# Exploring a nanobody against an Actinoplanes STAS domain protein

The target is a STAS domain-containing protein from Actinoplanes: MDQEHFTISSQPCRLNPDGIRECLILLTGEVDLAARDELRDTLLAVIDRERPDQLVVDLAEVTFLDSEAIGALLDGYLATLITRTVFQLTNANTMIRRVLQILDLQELLCPGS

The starting nanobody, numbered sequentially rather than by an antibody scheme, is: QVQLQESGGGLVQAGGSLRLSCAASEHLSKGSAMGWFRQAPGKEREFVAAILSVGPYAYYADSVKGRFTISRDNAKRTQYLQMSSLKPEDTAVYYCAAQTIVRSGSRNTPEEYWGQGTQVTVSS

The predicted pose of the binder on its target:
């Protein structure tokens, strides 16, 4: 728990081949209470400013995700009700996927295809 | 189609409390959210609060934090908004809303449902 940092990186939003405007947020590292406020604020700002059709949070480089960080993600998800934005989490590792399943949040993960 | 029925609105003096209820005609999926929006005359509809169908996850507009509490009773398919320390600026029509997720192919698609609204009037 003594890691110094995490990163939260919002990518430029783009038009996907299927005509959907998508914004991507990349998370890395140990995403916990230290990241909570910045994560929440980044999500809310992207949703309000960009008003995308889809917002994807990429968890591929996340090594730890605790209840505070999950709360921030959920603040973002609930805010998408305002803009009709599709909210999806993707690339969760086995441990993080299991945590989401235990919390009954697996519907936020990108559907299997 | 999900139908939402609000109740509990009315007239109350500043500093008072009201409890709004919203009942859904059928159970919502686990990833669903329910919540409240409000619209005062001449203003845009604004978000008030939302709660997920699972867990203790709720989100509030800054203007109501600490004064309003959203909760749910899944067995009754009902969510509640407890409003306390009401101010004249809380006067509005309050709309219950629900969002469900329909999984289609490789993407989640939200579907929205709205109630008819219930008037809350806070007098000074």
């Amino acid at each position: 728990m003594d890691q110094e940092h995490f990163t939260i990186s919002s990518q430029p939003c783009r038009l996907n081949p299927d005509g959907i405007r998508e914004c991507l947020i990349l998370l890395t590292g140990e995403v916990d209470l230290a990241a909570r406020d910045e994560l929440r604020d980044t999500l809310l700002a992207v949703i309000d400013r960009e008003r995308p059709d889809q917002l994807v949070v990429d968890l591929a480089e996340v090594t730890f995700l605790d209840s505070e960080a999950i709360g921030a993600l959920l603040d973002g998800y609930l805010a998408t009700l305002i803009t009709r934005t599709v909210f999806q989490l993707t690339n969760a590792n086995t441990m993080i996927r299991r945590v989401l399943q235990i919390l009954d949040l697996q519907e936020l993960l990108c559907p299997g295809s | 189609q999900v139908q939402l029925q609000e109740s509990g609105g009315g007239l109350v003096q500043a500093g008072g409390s009201l409890r709004l209820s919203c009942a859904a005609s059928e159970h919502l999926s686990k990833g669903s959210a329910m919540g409240w929006f409000r619209q005062a005359p001449g203003k845009e509809r604004e978000f008030v609060a939302a709660i997920l169908s699972v867990g203790p996850y709720a989100y509030y507009a800054d203007s109501v934090k600490g004064r309003f509490t959203i909760s749910r009773d899944n067995a009754k398919r009902t969510q509640y908004l407890q409003m306390s320390s009401l101010k004249p600026e809380d006067t509005a029509v309050y709309y219950c809303a629900a969002q469900t997720i329909v999984r289609s192919g490789s993407r989640n698609t939200p579907e929205e449902y709205w109630g008819q609204g219930t008037q809350v009037t806070v007098s000074s």

All structures and binding effects here are computed, and would need experiments to confirm them.

## Lys30Trp

The binder's Lys30, in CDR1, forms a salt bridge with the target's Asp104. Would Lys30Trp cost it some binding?

Yes, binding is predicted to drop, and the complex cannot be modelled reliably. Tryptophan has no positive charge to offer the aspartate, which may explain the loss. The starting design remains the running best.

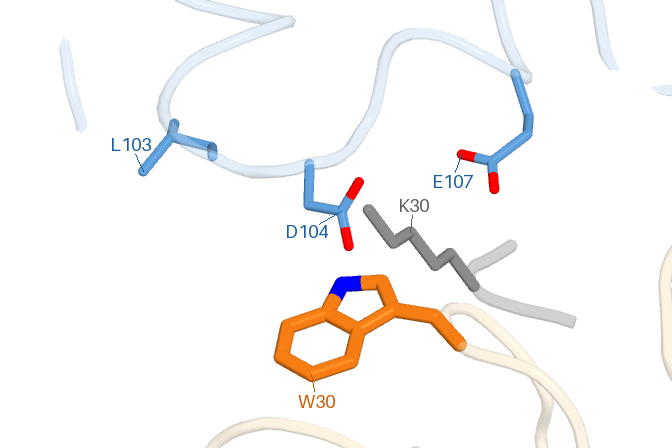
Lys30Trp near the target's Leu103, Asp104 and Glu107, with the old side chain gray, the new one orange and target residues blue. The close-ups each come from a single predicted structure, whose polar contacts are dashed; some don't hold up in repeat predictions, and the text doesn't count them.

## Ile101Glu

Ile101, in the binder's CDR3, rests against the target's Tyr77. Does Ile101Glu enhance affinity, reduce it or leave it alone?

It reduces predicted affinity, and no dependable pose emerges. A charged glutamate is probably a poor substitute for hydrocarbon against an aromatic ring.

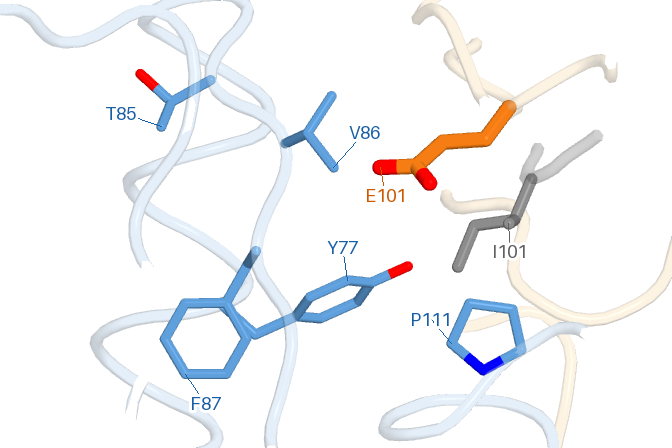
Ile101Glu near the target's Tyr77, Val86 and Pro111.

## Ala33Pro

The binder's Ala33, in CDR1, packs against the target's Leu81. Do the Ala33Pro candidate and the running best bind about equally?

No, the candidate is predicted to bind worse, and its placement is uncertain. Proline restricts the backbone and removes an amide hydrogen, so it may distort the end of this loop.

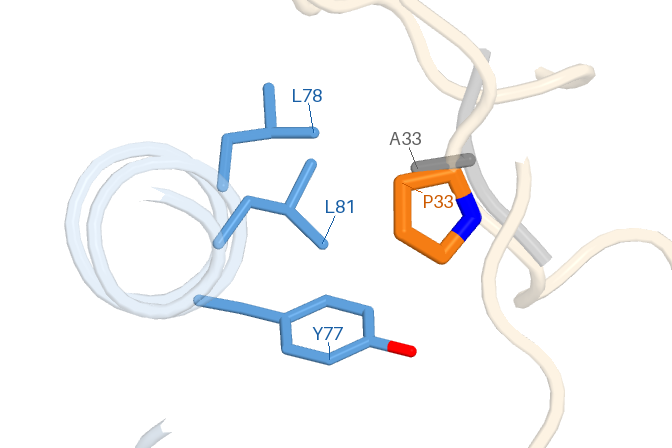
Ala33Pro beside the target's Tyr77, Leu78 and Leu81.

## Pro110Glu

Pro110, in the binder's CDR3, lies against the target's Val86. Is the nanobody a worse binder after Pro110Glu?

Yes, by prediction it is. There is no trustworthy structure to inspect, but a carboxylate beside valine would likely give up water without gaining a polar partner.

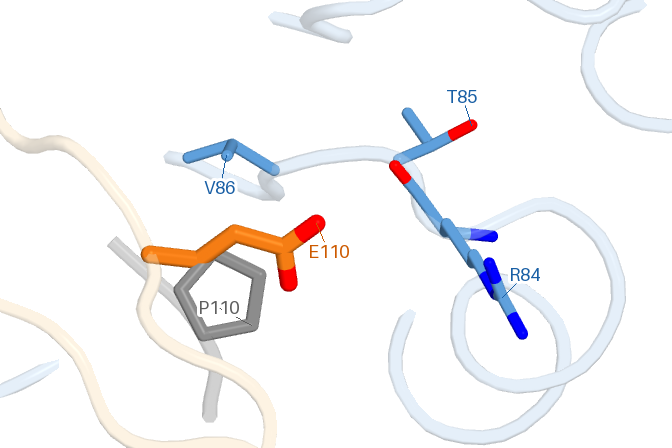
Pro110Glu beside the target's Arg84, Thr85 and Val86.

## Val54Lys

The binder's Val54, in CDR2, packs against the target's Asp104. What does Val54Lys do to the strength of the complex?

It is predicted to weaken it, leaving the binding arrangement unresolved. An opposite charge nearby does not guarantee a gain: perhaps compact valine fits where long, flexible lysine cannot.

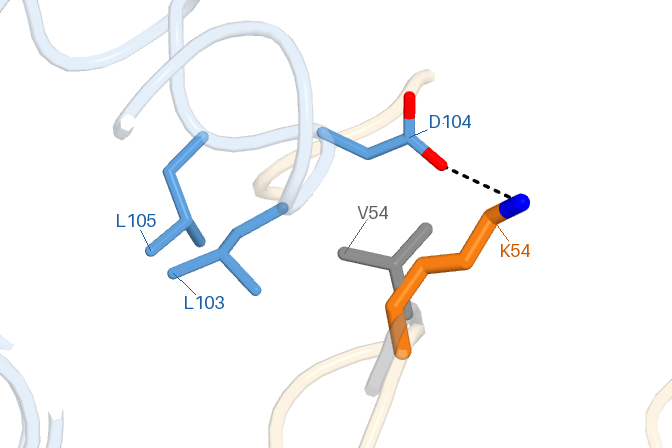
Val54Lys near the target's Leu103, Asp104 and Leu105.

## Gly105Met

Gly105, in the binder's CDR3, only grazes the target's Pro111. Would Gly105Met cost any binding?

Yes, the computation shows a loss and yields no reliable pose. So faint a contact explains little, though the loop may need a backbone shape that glycine adopts most easily.

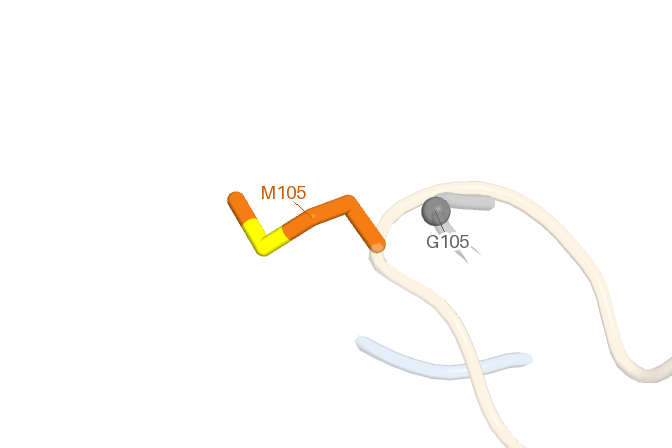
Gly105Met, with no target residue close enough to be drawn.

## Tyr57Lys

The binder's Tyr57, in CDR2, leans on Leu74 in a target helix. Is Tyr57Lys affinity-enhancing, affinity-reducing or neutral?

It is affinity-reducing in the prediction, with no clear docking position. A flexible, charged chain probably covers the leucine less well than a flat ring does.

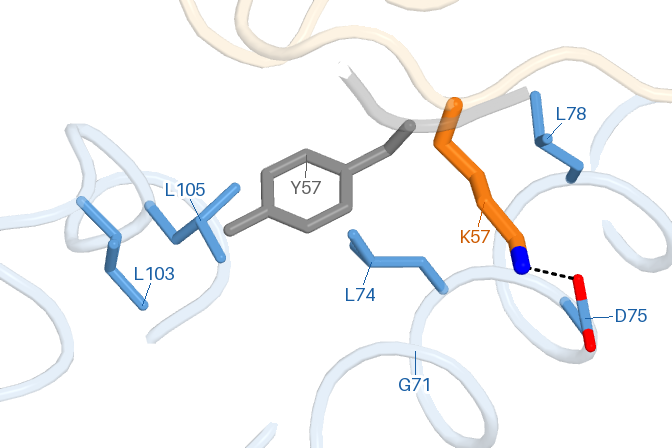
Tyr57Lys near the target's Gly71, Leu74, Asp75 and Leu78.

## Ala50Trp

Ala50, in the binder's CDR2, lightly touches the target's Leu78 and Leu81. Does the Ala50Trp candidate bind about as well as the running best?

No, its predicted binding is worse, and its pose is unreliable. Although tryptophan suits leucines chemically, there may be too little room for it against this helix.

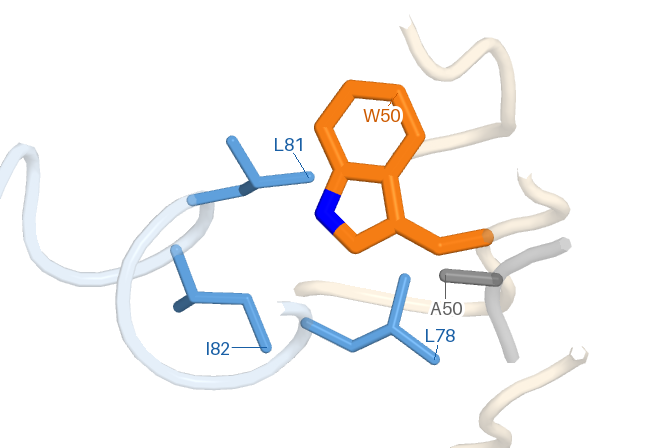
Ala50Trp facing the target's Leu78, Leu81 and Ile82.

## Gly31Ala

The backbone of the binder's Gly31, in CDR1, hydrogen-bonds to the target's Tyr77 and Glu107. Does Gly31Ala make a worse binder?

Yes, it is expected to, and the model finds no convincing complex. Even one methyl group could crowd the site or turn the backbone away from its partners.

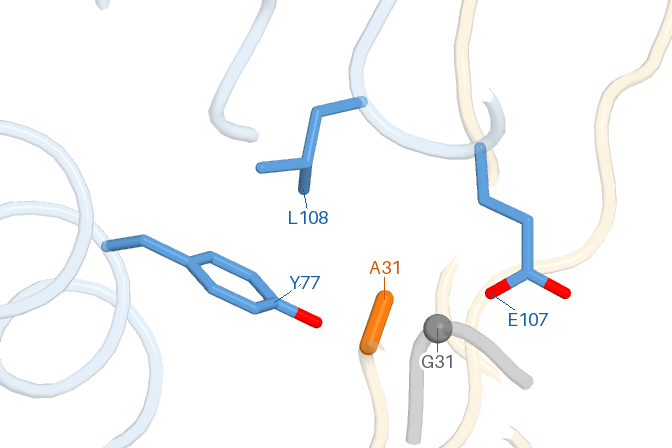
Gly31Ala beside the target's Tyr77, Glu107 and Leu108.

## Arg103Ala

The binder's Arg103, in CDR3, lies along the target's Pro111. How does Arg103Ala affect the strength of the complex?

The complex is predicted to weaken, and its geometry becomes uncertain. Alanine is probably too short to reach this target loop. The starting design is still the running best.

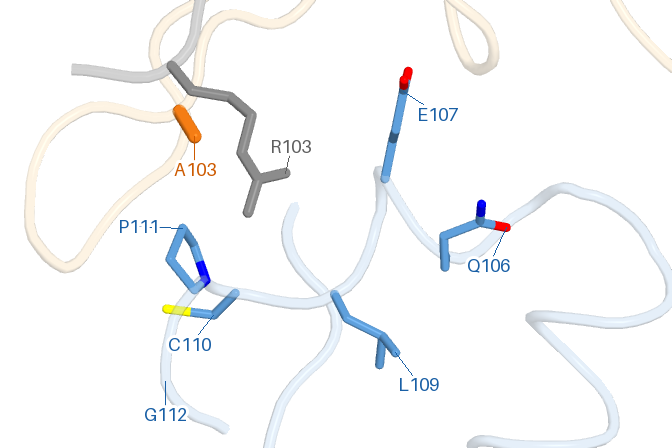
Arg103Ala near the target's Glu107, Pro111 and Gly112.

## Tyr57His

Return to the binder's Tyr57 and its packing against the target's Leu74. Would Tyr57His give up some binding?

No, it brings a large predicted gain and becomes the running best. His57 still packs against Leu74, adds contact with the target's Gly71, and hydrogen-bonds to both the Gly71 backbone and the target's Asp75. Elsewhere, the binder's Ile101 loses its packing on the target's Tyr77.

Histidine seems to suit this partly greasy, partly polar spot because it combines a compact ring with two nitrogens able to hydrogen-bond. Lysine offered polarity without the ring.

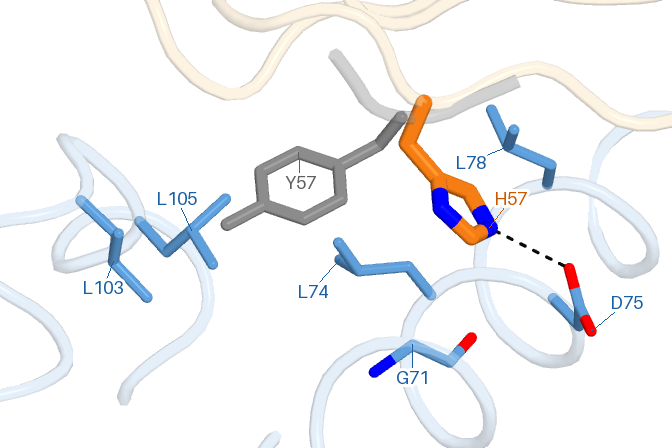
Tyr57His near the target's Gly71, Leu74 and Asp75.

## Ala58Thr

Next door in CDR2, the binder's Ala58 brushes the target's Asp75 and Leu78. Does Ala58Thr raise affinity, lower it or make no difference?

It lowers predicted affinity sharply, so alanine stays. Thr58 only grazes Leu78, and other contacts disappear: binder Ala50 with target Leu78, binder Val54 with target Asp104, and the hydrogen bond from binder His57 to target Gly71. The branched side chain may shift CDR2 as a whole.

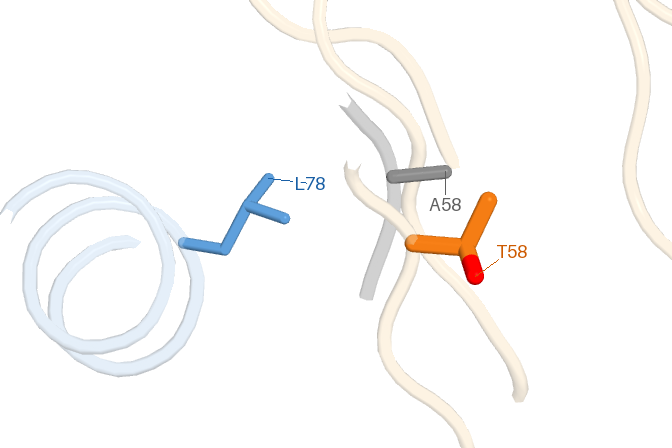
Ala58Thr beside the target's Leu78.

## Arg107Gly

In the running best, the binder's CDR3 residue Arg107 makes only slight contact with the target's Ile20. Will the Arg107Gly candidate bind about equally well?

No, it is predicted to bind far worse. Gly107 has no stable contact with the target. One faint contact hardly accounts for such a drop; glycine may loosen the loop, or the arginine's charge may matter near the target's Asp18, its salt-bridge partner in the starting design.

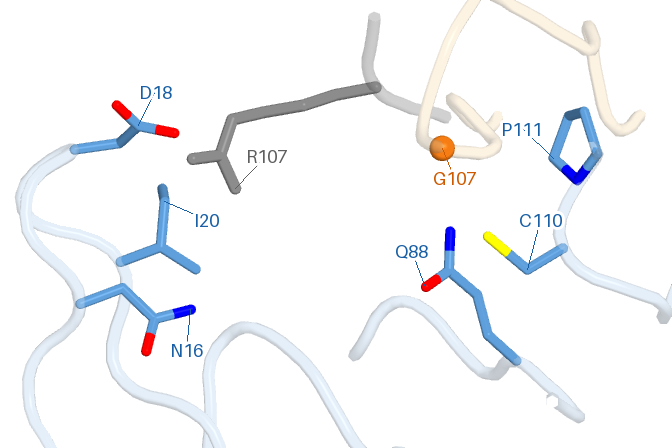
Arg107Gly near the target's Asp18, Ile20 and Pro111.

## Ala33Leu + Arg103Gly

The binder's Ala33 now just brushes the target's Tyr77 and Leu78, while its Arg103 still packs against the target's Pro111. Is it a worse binder after Ala33Leu + Arg103Gly?

Yes, much worse in the prediction, with no credible pose. Leucine may crowd the helix, and glycine removes the side chain that reached Pro111. Either swap could be responsible, or both.

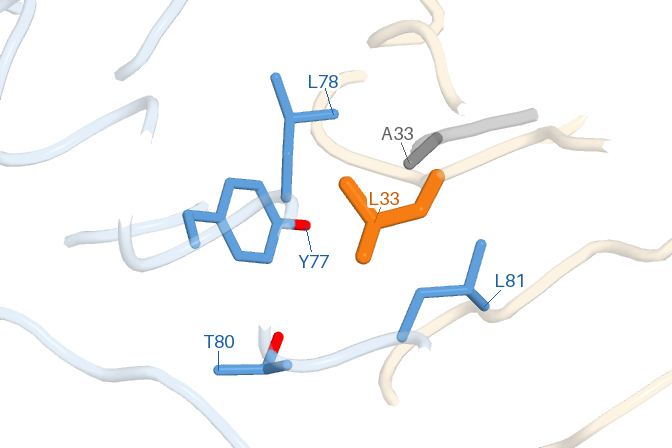
Ala33Leu near the target's Tyr77, Leu78 and Leu81.

## Pro110Ala

The binder's Pro110 still sits against the target's Val86. What does Pro110Ala do to the strength of the complex?

It strengthens the modelled complex, and this candidate, which keeps His57, becomes the running best. Ala110 itself only skims Val86, but the binder's Ala33 gains packing on the target's Tyr77, and its Ile101 on the target's Leu108.

Removing the proline ring may let CDR3 settle differently. Since glutamate fared worse here, the replacement probably also needs to be small or uncharged.

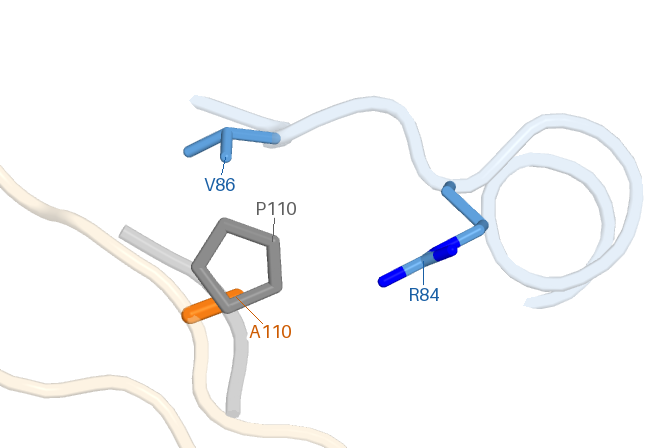
Pro110Ala beside the target's Arg84 and Val86.

## Ala58Thr + Asn108Leu

The binder's Ala58 lightly contacts the target's Asp75 and Leu78. Its Asn108, in CDR3, packs against the target's Gln88 and hydrogen-bonds to the backbone of the target's Glu107. Would Ala58Thr + Asn108Leu sacrifice binding?

Yes, the predicted loss is large, and neither swap is kept. Thr58 retains the light contacts, while the new leucine packs against the target's Gln88 and Pro111 but cannot make asparagine's hydrogen bond. The binder's Ser29 and Gly31 also lose hydrogen bonds to Glu107, and its Ile101 leaves the target's Leu108. Ala58Thr was already very costly alone, so the effect of Asn108Leu remains unclear.

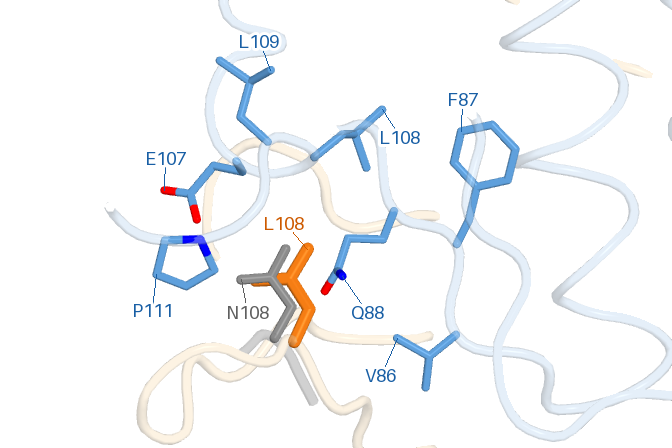
Asn108Leu near the target's Gln88, Glu107 and Pro111.

## Ser32Arg + Glu112Leu

The binder's Ser32, in CDR1, grazes the target's Tyr77 and Glu107. Its Glu112, in CDR3, packs against the target's Arg84 and forms a salt bridge with it. Does Ser32Arg + Glu112Leu enhance affinity, reduce it or leave it unchanged?

The pair enhances predicted affinity and is kept. Arg32 packs against Glu107 and forms a salt bridge with it, while Leu112 keeps the packing on Arg84 without the charge pair. The binder's Gln99 gains packing and a hydrogen bond with the target's Tyr77, and its Ile101 moves from the target's Leu108 to Gly112. The binder's Ser29 and Gly31 lose their hydrogen bonds to Glu107.

Arginine plausibly takes over as that glutamate's partner, and leucine can lie along the hydrocarbon stem of Arg84. Neither swap was tried alone, so the credit cannot be divided.

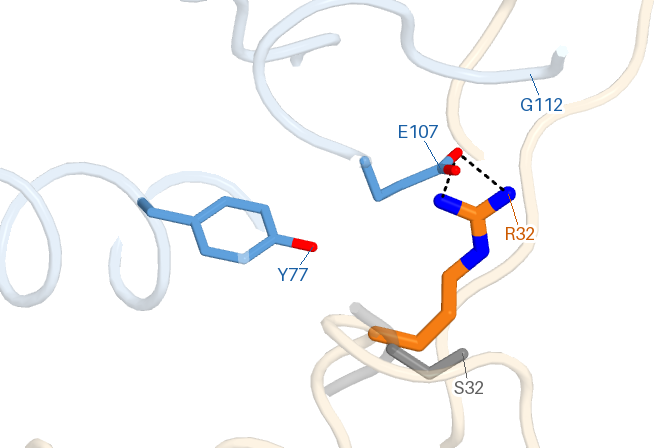
Ser32Arg near the target's Tyr77, Glu107 and Gly112.

## The resulting design

The best design overall carries Ser32Arg + Tyr57His + Pro110Ala + Glu112Leu. It is predicted to bind far better than the start, and its interface is modelled with confidence.

Its sequence is: QVQLQESGGGLVQAGGSLRLSCAASEHLSKGRAMGWFRQAPGKEREFVAAILSVGPHAYYADSVKGRFTISRDNAKRTQYLQMSSLKPEDTAVYYCAAQTIVRSGSRNTAELYWGQGTQVTVSS

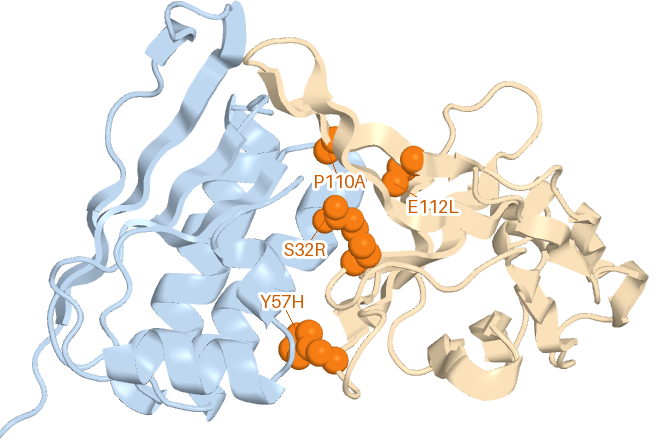
The whole final complex, with the target pale blue, the binder pale orange and the side chains that differ from the start as orange spheres.

## What this target wants from a binder

The predictions favor hydrophobic cover over the target's helical Leu74, Tyr77, Leu78, Leu81 and Ile82. The binder supplies it through Leu52, Tyr59, the framework's Phe37 and Phe47, and small alanines at 33 and 50. At binder position 57, they favor a ring that can also hydrogen-bond to the target's Gly71 and Asp75, as histidine does.

Near the target's acidic Asp104 and Glu107, the models favor binder Lys30, compact Val54 and a Gly31 whose backbone reaches the target's Tyr77. Arg32 fits this patch too, although its support comes only from the pairing with Leu112.

In the binder's CDR3, they favor nonpolar Ile101, small Ala110 beside the target's Val86, and Gly105. Arg103, Arg107 and Asn108 end up hydrogen-bonding to the target's backbone at Gly112, Asp18 and Pro111, respectively.

The predictions disfavor added bulk at binder positions 31, 50, 58 and 105, proline at 33, glutamate at 101 or 110, lysine at 54 or 57, tryptophan at 30, and trimming the arginines at 103 or 107. Even a residue that hardly touches the target can matter to the modelled fit.